The target was a bacterial HEAT repeat domain-containing protein.

Target sequence: MENQQDTASTLKMIADYMEKGFLDNIVDMFKRDKSLYLLIGSLIGDERSRVRIGTVALVETLKAKDADNLLSAIAGIAEFLNASNATIRGDAAYLLGIIGHRDALAFLKENTNDENELVRETVEEAIEEIKDRDADA

Starting nanobody, numbered sequentially along the chain: QVQLAESGGGLVQPGGSLRLSCSASGGTFARITMGWYRQAPGKQRELVASIGPGDSDLTNYADSVKGRFTISRDNVEKRVYLEMNNLKPEDTAVYYCNARLFGKDYWGQGTQVTVSS

Predicted starting complex, target first:
């Protein structure tokens, strides 16, 4: 992305596709342009339920189809563990658990004392999910 | 680990109604996407209905059941329900409760629904 206006336009297009159910098109975009993985965190900042649920579906699909490149999304998602909105913080922890890679552990462990009980539970479960996948590997 | 237990299956005449129930334990229920799948003899398992996590109120239905079936959830009792009305012989199947959490699917043992005169 060359500038903030191009990034905003791309985010809008992805969110609009999510609302329309065009997940396959979005997946193809990510596989062709790996820089889009840096934008996944910004998608959970969109509080529309269809965009939030669509983002979960996107990450699940990319984990199945493009797992190695999905790792580049971890840091950007982890920034939202400190968002002011508890729903966003919980979604960030949930996505990190779906990705399920040890690179996310340090971020999650720094955030185990959230004031919101659901966020705390999600962070703890994400940590356990990552540990379970490491044990199975 | 999420553990699921279905109930409410049985034999019913065409045009009748049944209510399936599924209890869930383990995991944070508010994060779980719940659903019902069914499998008729010789066919692949297919989605019947799903309901999104928490209070998202996002539901999805197979075209063959729209207007006849209703999925709902009770977050206090940690249960999901499938209200099945105007049942048809083609609805005959084993119905499975499904939970999706952290990208993993968990399944119940299934409950038989038979629609026959």
């Amino acid at each position: 992305m060359e500038n903030q206006q191009d990034t905003a336009s791309t985010l809008k297009m992805i969110a609009d596709y999510m609302e329309k159910g065009f997940l396959d098109n979005i997946v193809d975009m990510f596989k062709r342009d790996k820089s889009l993985y840096l934008l996944i965190g910004s998608l959970i900042g969109d509080e529309r339920s269809r965009v939030r649920i669509g983002t979960v579906a996107l990450v699940e699909t990319l984990k199945a189809k493009d797992a190695d490149n999905l790792l580049s999304a971890i840091a950007g998602i982890a920034e939202f563990l400190n968002a002011s909105n508890a729903t966003i913080r919980g979604d960030a922890a949930y996505l990190l658990g779906i990705i399920g890679h040890r690179d996310a552990l340090a971020f999650l462990k720094e955030n185990t004392n959230d004031e919101n009980e659901l966020v705390r539970e999600t962070v703890e479960e994400a940590i356990e999910e990552i540990k379970d996948r490491d044990a199975d590997a | 680990q999420v553990q699921l237990a279905e109930s409410g299956g049985g034999l019913v005449q065409p045009g009748g109604s049944l209510r399936l129930s599924c209890s869930a334990s383990g995991g944070t229920f508010a994060r779980i996407t719940m659903g019902w799948y069914r499998q008729a003899p010789g066919k692949q398992r297919e989605l019947v209905a799903s309901i999104g996590p928490g209070d998202s109120d996002l539901t999805n239905y197979a075209d063959s059941v729209k207007g006849r079936f209703t999925i709902s959830r009770d977050n206090v009792e940690k249960r999901v329900y499938l209200e099945m009305n105007n049942l048809k012989p083609e609805d005959t199947a084993v119905y499975y409760c499904n939970a999706r959490l952290f990208g993993k699917d968990y399944w119940g043992q299934g409950t038989q629904v038979t629609v026959s005169s």

Nothing was measured in the laboratory: the structures were computed, and each effect was judged by how a structure prediction model rated the interface.

The first design combined Phe102Tyr and Gly103Pro in CDR3, and the predicted effect was strongly negative. In the starting nanobody, which served as the baseline, Phe102 lay against target Tyr94, Gly97, Glu125, Ala126 and Glu129, and its backbone hydrogen-bonded to Tyr94 and Arg133. Gly103 only grazed the target. The variant could not be placed reliably, so it was unclear whether the added hydroxyl, the rigid proline or both were responsible.

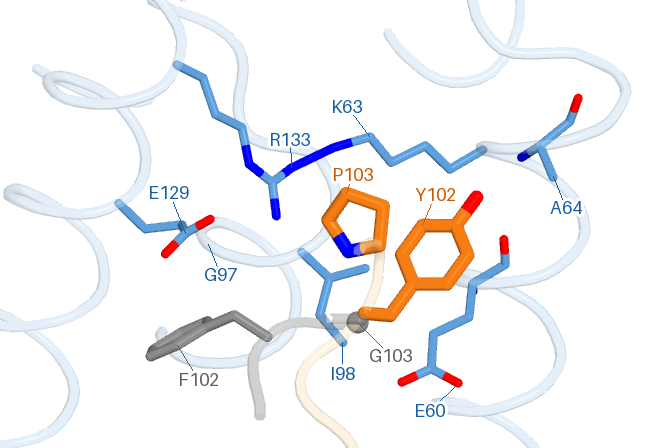
Phe102Tyr and Gly103Pro overlaid on the baseline pose near target Gly97, Ile98 and Glu129, with old side chains gray, new ones orange and target residues blue. In every panel, a dashed line is a polar contact in that particular model; the discussion ignores those that don't recur across predictions.

Thr28Asn, in CDR1, had a negative predicted effect. Thr28 had hydrogen-bonded to target Glu125 through both its backbone and its side chain, whereas Asn28 merely brushed Glu121, Thr122 and Glu125. Asparagine can also donate hydrogen bonds, but the short threonine hydroxyl was probably better placed to meet this carboxylate.

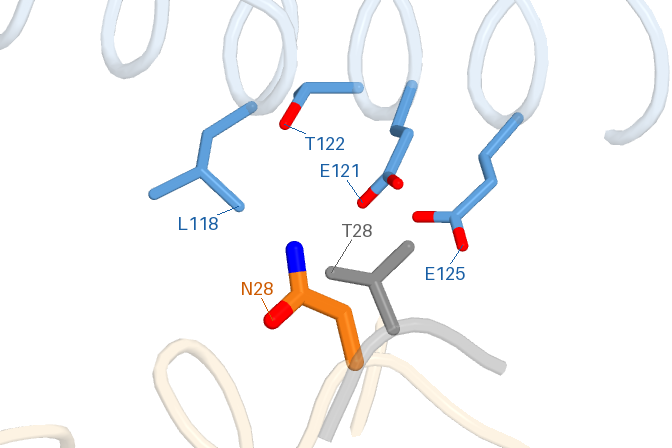
Thr28Asn beside target Glu121, Thr122 and Glu125.

For Gly54Phe in CDR2, the predicted effect was neutral. The glycine had made no consistent contact, and the new ring rested against target Arg52. An aromatic ring can pair well with arginine, but this contact brought no evident gain, and the substitution was not retained.

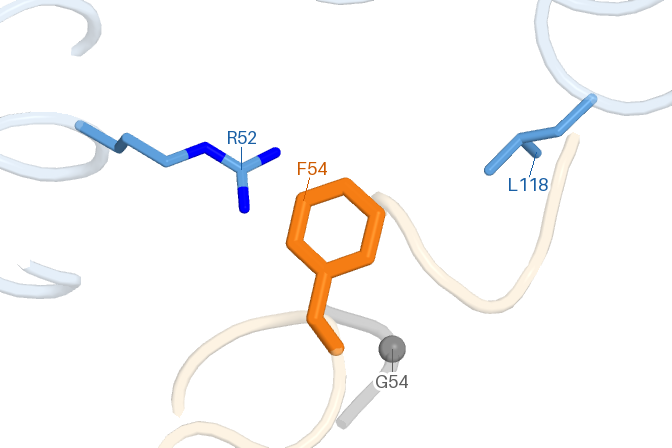
Gly54Phe with target Arg52 and Leu118.

Together, Arg31Tyr in CDR1 and Leu101Lys in CDR3 also gave a neutral predicted effect. Arg31 had formed a salt bridge with target Asp91 and hydrogen bonds to Thr122 and the Gly90 backbone. Tyr31 instead hydrogen-bonded to the Asp91 side chain and the Gly90 and Asp91 backbones, while lying against Tyr94, Leu118 and Thr122. Lys101 gave up the leucine's contact with target Tyr94 for a salt bridge to Glu125. The substitutions may each have been neutral or may have offset one another, and the baseline stayed unchanged.

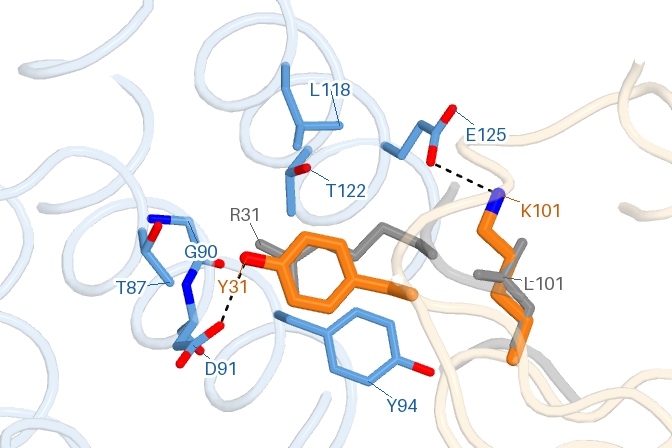
Arg31Tyr and Leu101Lys with target Gly90, Asp91, Tyr94 and Glu125.

The design carrying Arg31Trp and Phe102Tyr had a strongly negative predicted effect. No dependable binding arrangement emerged. Both original residues had touched target Tyr94, so the pair altered neighboring parts of one surface. Tryptophan could not have preserved the salt bridge from Arg31 to target Asp91, but its share in the outcome could not be separated from that of Tyr102.

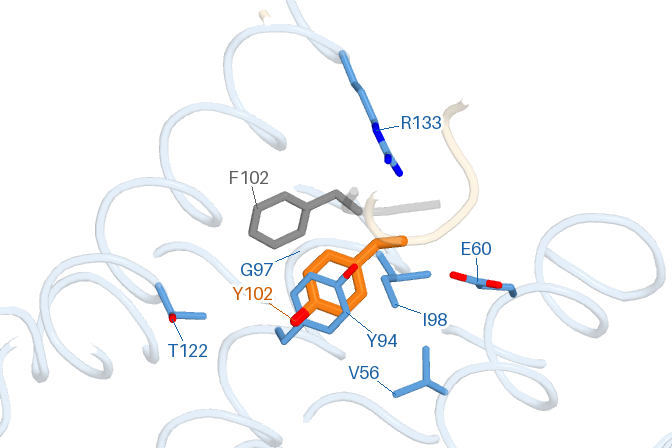
Phe102Tyr overlaid on the baseline pose among target Tyr94, Gly97, Ile98 and Thr122.

With Phe102Asp and Gly103Ile, the predicted effect was again strongly negative. The position of the nanobody was too uncertain to assign contacts. Aspartate removed the ring and would have brought a negative charge close to target Glu125 and Glu129, a plausible source of repulsion. The branched isoleucine may also have restricted a loop that had been flexible at Gly103.

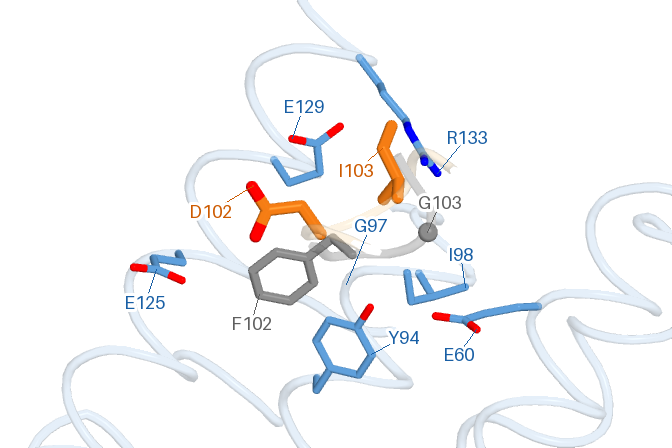
Phe102Asp and Gly103Ile near target Tyr94, Glu125 and Glu129.

Pairing Arg100Lys with Phe102Ala, both in CDR3, produced a large negative predicted effect. This complex was likewise not modelled with confidence. Lysine kept the positive charge with which Arg100 had formed a salt bridge to target Glu60, although with less reach. Alanine would have left most of the phenylalanine's site empty, perhaps the more disruptive change, but neither was tested alone.

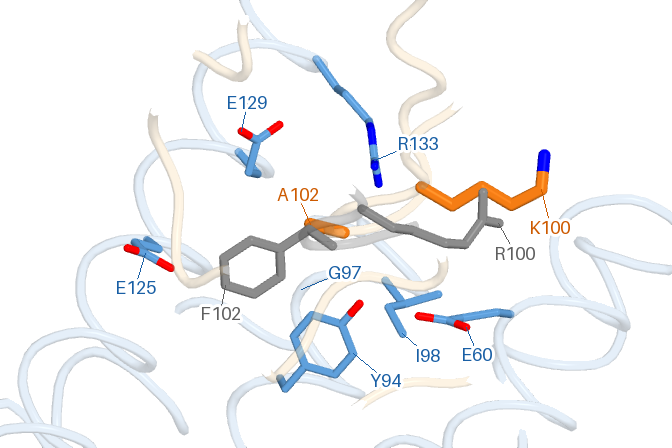
Arg100Lys and Phe102Ala with target Glu60, Tyr94, Gly97 and Glu129.

Arg31Tyr was next combined with Leu58Phe in CDR2, and the predicted effect was positive. Tyr31 again hydrogen-bonded to target Asp91 and to the Gly90 and Asp91 backbones, with its ring against Tyr94 and Thr122. Leu58 had touched target Ile53, whereas Phe58 lay against Arg50. Tyrosine appeared to suit its site by offering both a broad ring and a polar tip, though the gain could not be assigned to either substitution alone. This design became the baseline.

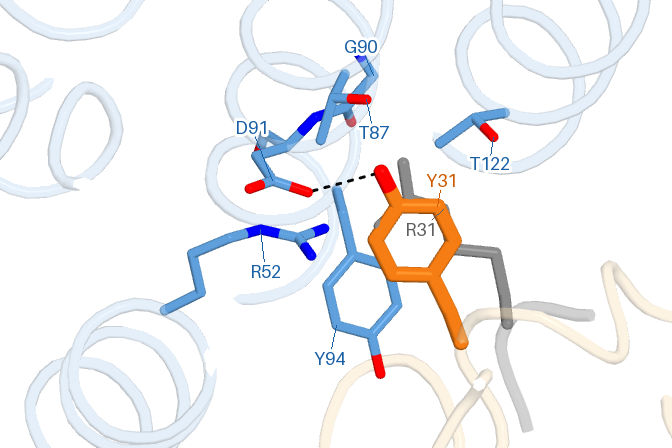
Arg31Tyr among target Gly90, Asp91, Tyr94 and Thr122.

The predicted effect of Tyr31Lys with the reversion Phe58Leu was negative. Lys31 restored a salt bridge to target Asp91 but lacked the tyrosine's hydrogen bonds to the target backbone. Leu58 touched both Arg50 and Ile53 on the target. A charge pair with Asp91 thus seemed a poor exchange for the tyrosine's fit, although the loss of the ring at position 58 may have contributed.

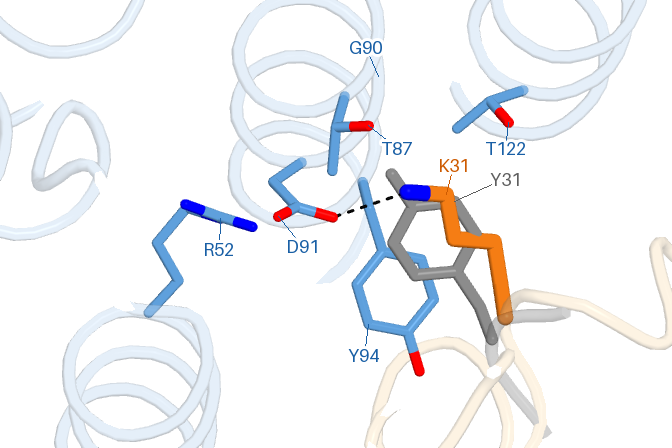
Tyr31Lys with target Gly90, Asp91, Tyr94 and Thr122.

Gly52Phe, a single substitution in CDR2, had a positive predicted effect. The glycine had no persistent contact, while Phe52 settled against target Ile53, which the nanobody's Pro53 no longer touched. The larger ring probably covered this hydrophobic side chain more effectively than the proline had. Phe52 joined Tyr31 and Phe58 in the baseline.

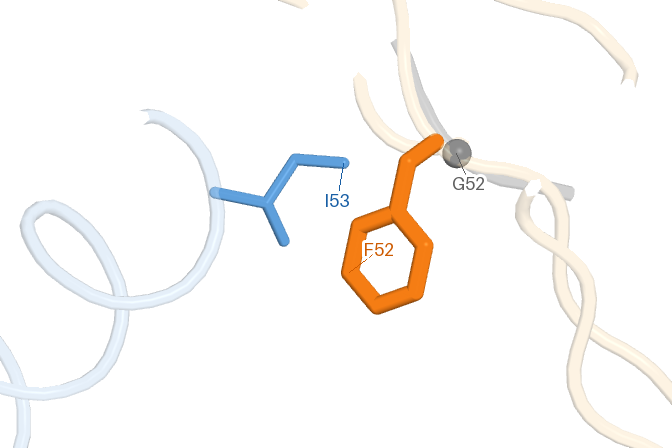
Gly52Phe next to target Ile53.

Introducing Tyr31Phe and Arg100Lys gave a negative predicted effect. Phe31 kept the ring contacts with target Gly90, Asp91, Tyr94 and Thr122 but lost the hydrogen bonds. Lys100 no longer formed the salt bridge and only skimmed target Glu60 and Tyr94. Both substitutions, although conservative, removed a polar interaction, and either loss could have accounted for the decline.

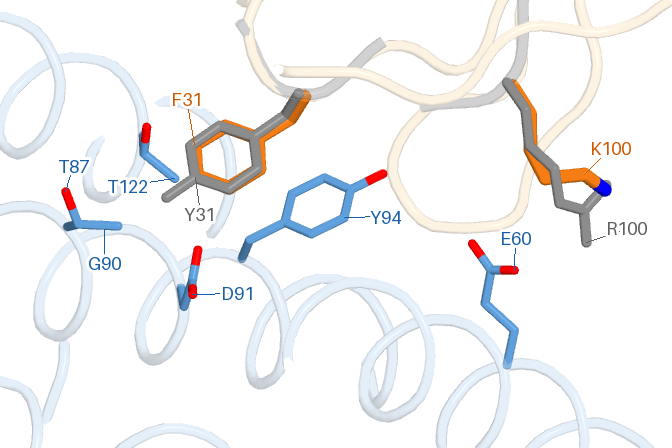
Tyr31Phe and Arg100Lys with target Glu60, Gly90, Asp91 and Tyr94.

On its own, Phe102Ser had a strongly negative predicted effect. The nanobody could no longer be positioned with any certainty. Serine was far too small to span the surface from target Tyr94 and Gly97 to Glu125, Ala126 and Glu129. Because nothing else changed, this design gave the clearest evidence that the ring at position 102 anchored the modelled interface.

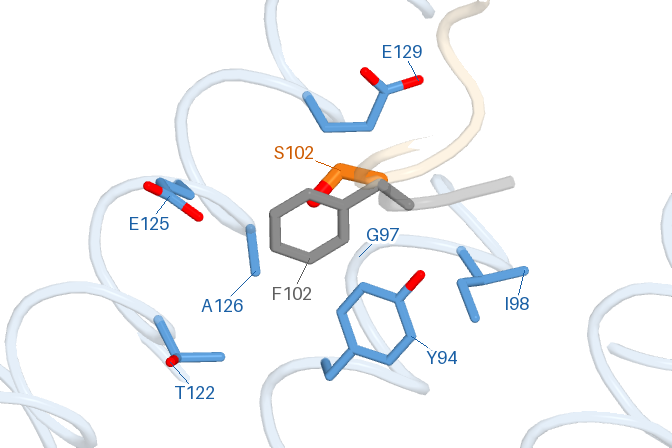
Phe102Ser among target Tyr94, Gly97, Glu125, Ala126 and Glu129.

A negative predicted effect followed from Phe58Trp and Leu101Met. In this baseline Phe58 touched target Ser49, Arg50 and Ile53, and the larger tryptophan kept only Arg50 and Ile53. Met101 lay against target Glu125 instead of Tyr94. The nanobody's Thr28 also lost its hydrogen bonds to Glu125, which suggested that the methionine had disturbed CDR1's hold on that residue, though the substitutions were not separated.

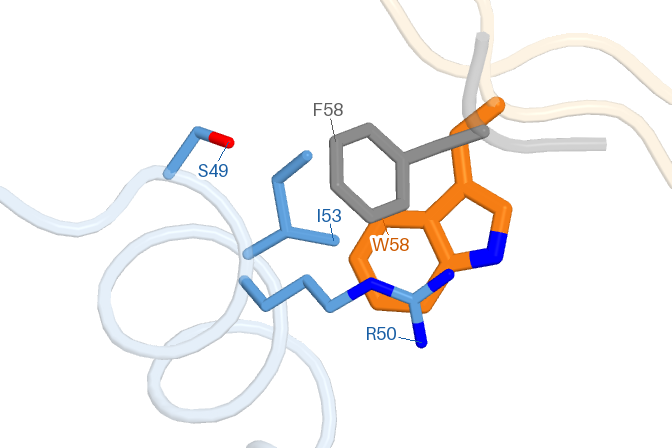
Phe58Trp beside target Ser49, Arg50 and Ile53.

For the adjacent CDR1 substitutions Gly27Val and Thr28Arg, the predicted effect was strongly negative. Val27, like the glycine, made only marginal contact with target Glu125. Arg28 gained a salt bridge to target Glu124 and kept the backbone hydrogen bond to Glu125, but the threonine's side-chain bond was gone. Tyr31 also lost its hydrogen bonds to the target Gly90 and Asp91 backbones. The bulkier pair may have shifted the loop, at a cost that the new salt bridge did not repay.

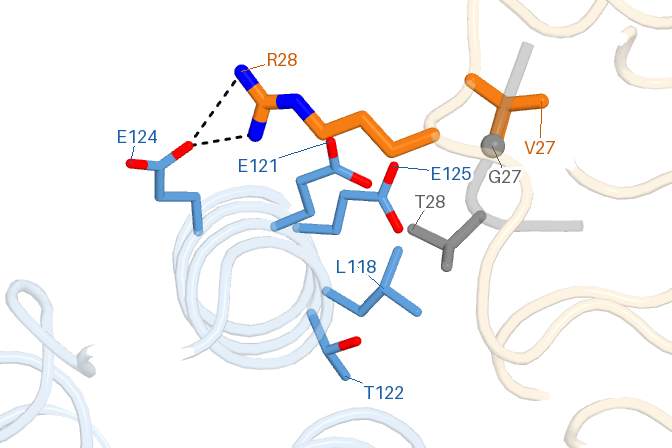
Gly27Val and Thr28Arg near target Glu121, Glu124 and Glu125.

Phe58Asp together with Arg100Gly had a large negative predicted effect. No credible placement was obtained. Aspartate might have been expected to pair with target Arg50, but it removed nonpolar surface next to Ile53, while glycine eliminated the side chain that had bridged to Glu60. Contacts in CDR2 and CDR3 were removed at once, and their relative importance remained unresolved.

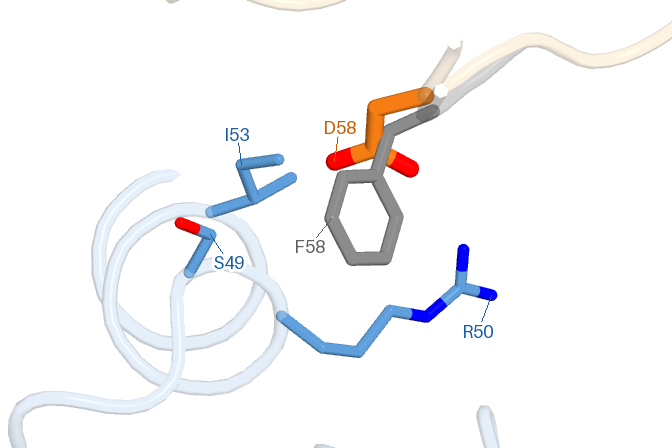
Phe58Asp overlaid on the baseline pose near target Ser49, Arg50 and Ile53.

The predicted effect was neutral for Gly27Gln in CDR1 with Asp55Asn in CDR2. Gln27 made fuller contact with target Glu125, and the neighboring Thr28 gained a hydrogen bond to Glu121. Asn55 lost the hydrogen bond that the aspartate had made to target Ser49. These changes may have balanced out or simply mattered little, and neither substitution was kept.

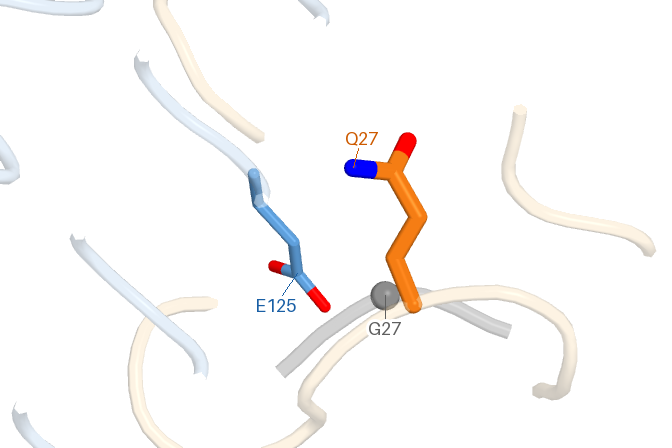
Gly27Gln beside target Glu125.

Gly54Phe combined with Phe58Val gave a positive predicted effect. Phe54 now lay across target Arg52, Ile53 and Val56, and its backbone hydrogen-bonded to Ser49. The smaller Val58 still touched target Arg50 and Ile53. Gly54Phe had been neutral in the starting nanobody, where it reached only Arg52, so its wider contact here probably depended on its surroundings, such as Phe52 or the space freed at position 58. Both substitutions entered the baseline.

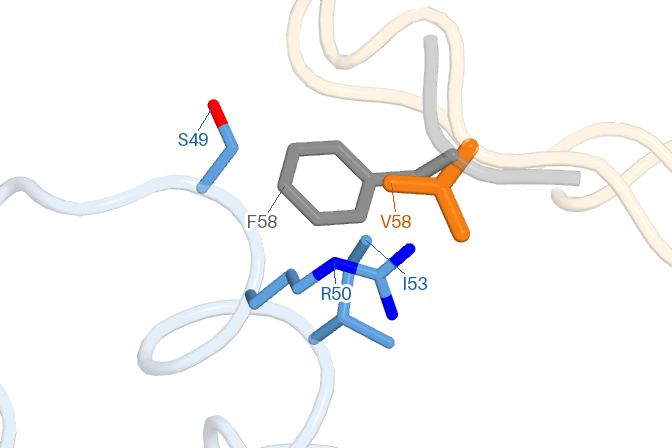
Phe58Val with target Ser49, Arg50 and Ile53.

Leu101Gly and Phe102Tyr together had a negative predicted effect. Gly101 retained little of the leucine's contact with target Tyr94. Tyr102 kept the phenylalanine's interactions, reached target Ile98, and added hydrogen bonds to Glu125 and the Thr122 backbone, while Phe54 lost its bond to Ser49. Tyrosine could therefore be accommodated in this setting, unlike in the earlier designs containing it, but its extra bonds apparently did not make up for the accompanying losses.

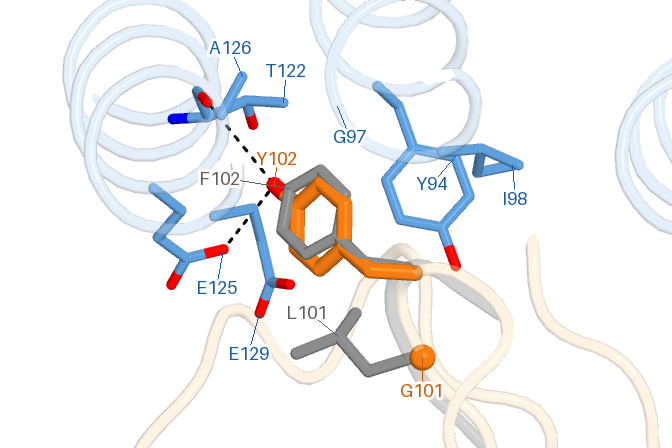
Leu101Gly and Phe102Tyr among target Tyr94, Thr122, Glu125 and Glu129.

The best design overall carried Arg31Tyr, Gly52Phe, Gly54Phe and Leu58Val relative to the start. Their combined predicted effect was strongly positive, and the interface was modelled with confidence.

Final sequence: QVQLAESGGGLVQPGGSLRLSCSASGGTFAYITMGWYRQAPGKQRELVASIFPFDSDVTNYADSVKGRFTISRDNVEKRVYLEMNNLKPEDTAVYYCNARLFGKDYWGQGTQVTVSS

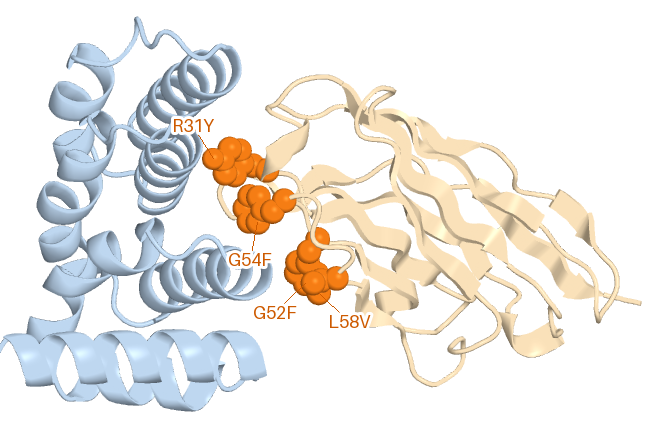
The whole final complex, with the target pale blue, the nanobody pale orange and side chains that differ from the start as orange spheres.

On this helical target, the predictions favored an aromatic anchor at nanobody position 102, seated between target Tyr94, Gly97 and Ala126. Phenylalanine was best supported, since every design with a small or acidic residue there fared much worse, and tyrosine was never part of an improvement. Beside it, they favored keeping Leu101 against target Tyr94 and Arg100 paired with Glu60, although these positions were only changed alongside others. In CDR1, they favored Thr28 hydrogen-bonded to target Glu125, and Tyr31, with its ring against Tyr94 and its hydroxyl available to the Gly90 and Asp91 region.

The improvements that followed Tyr31 came from hydrophobic coverage around target Ile53 by CDR2: Phe52, then Phe54 accompanied by a compact valine at position 58. The predictions argued against shrinking the residue at 102, replacing Thr28, or giving up the polar interactions of Tyr31 and Arg100. Despite the target's many acidic residues, no design that gained a salt bridge at the expense of existing contacts was predicted to bind better.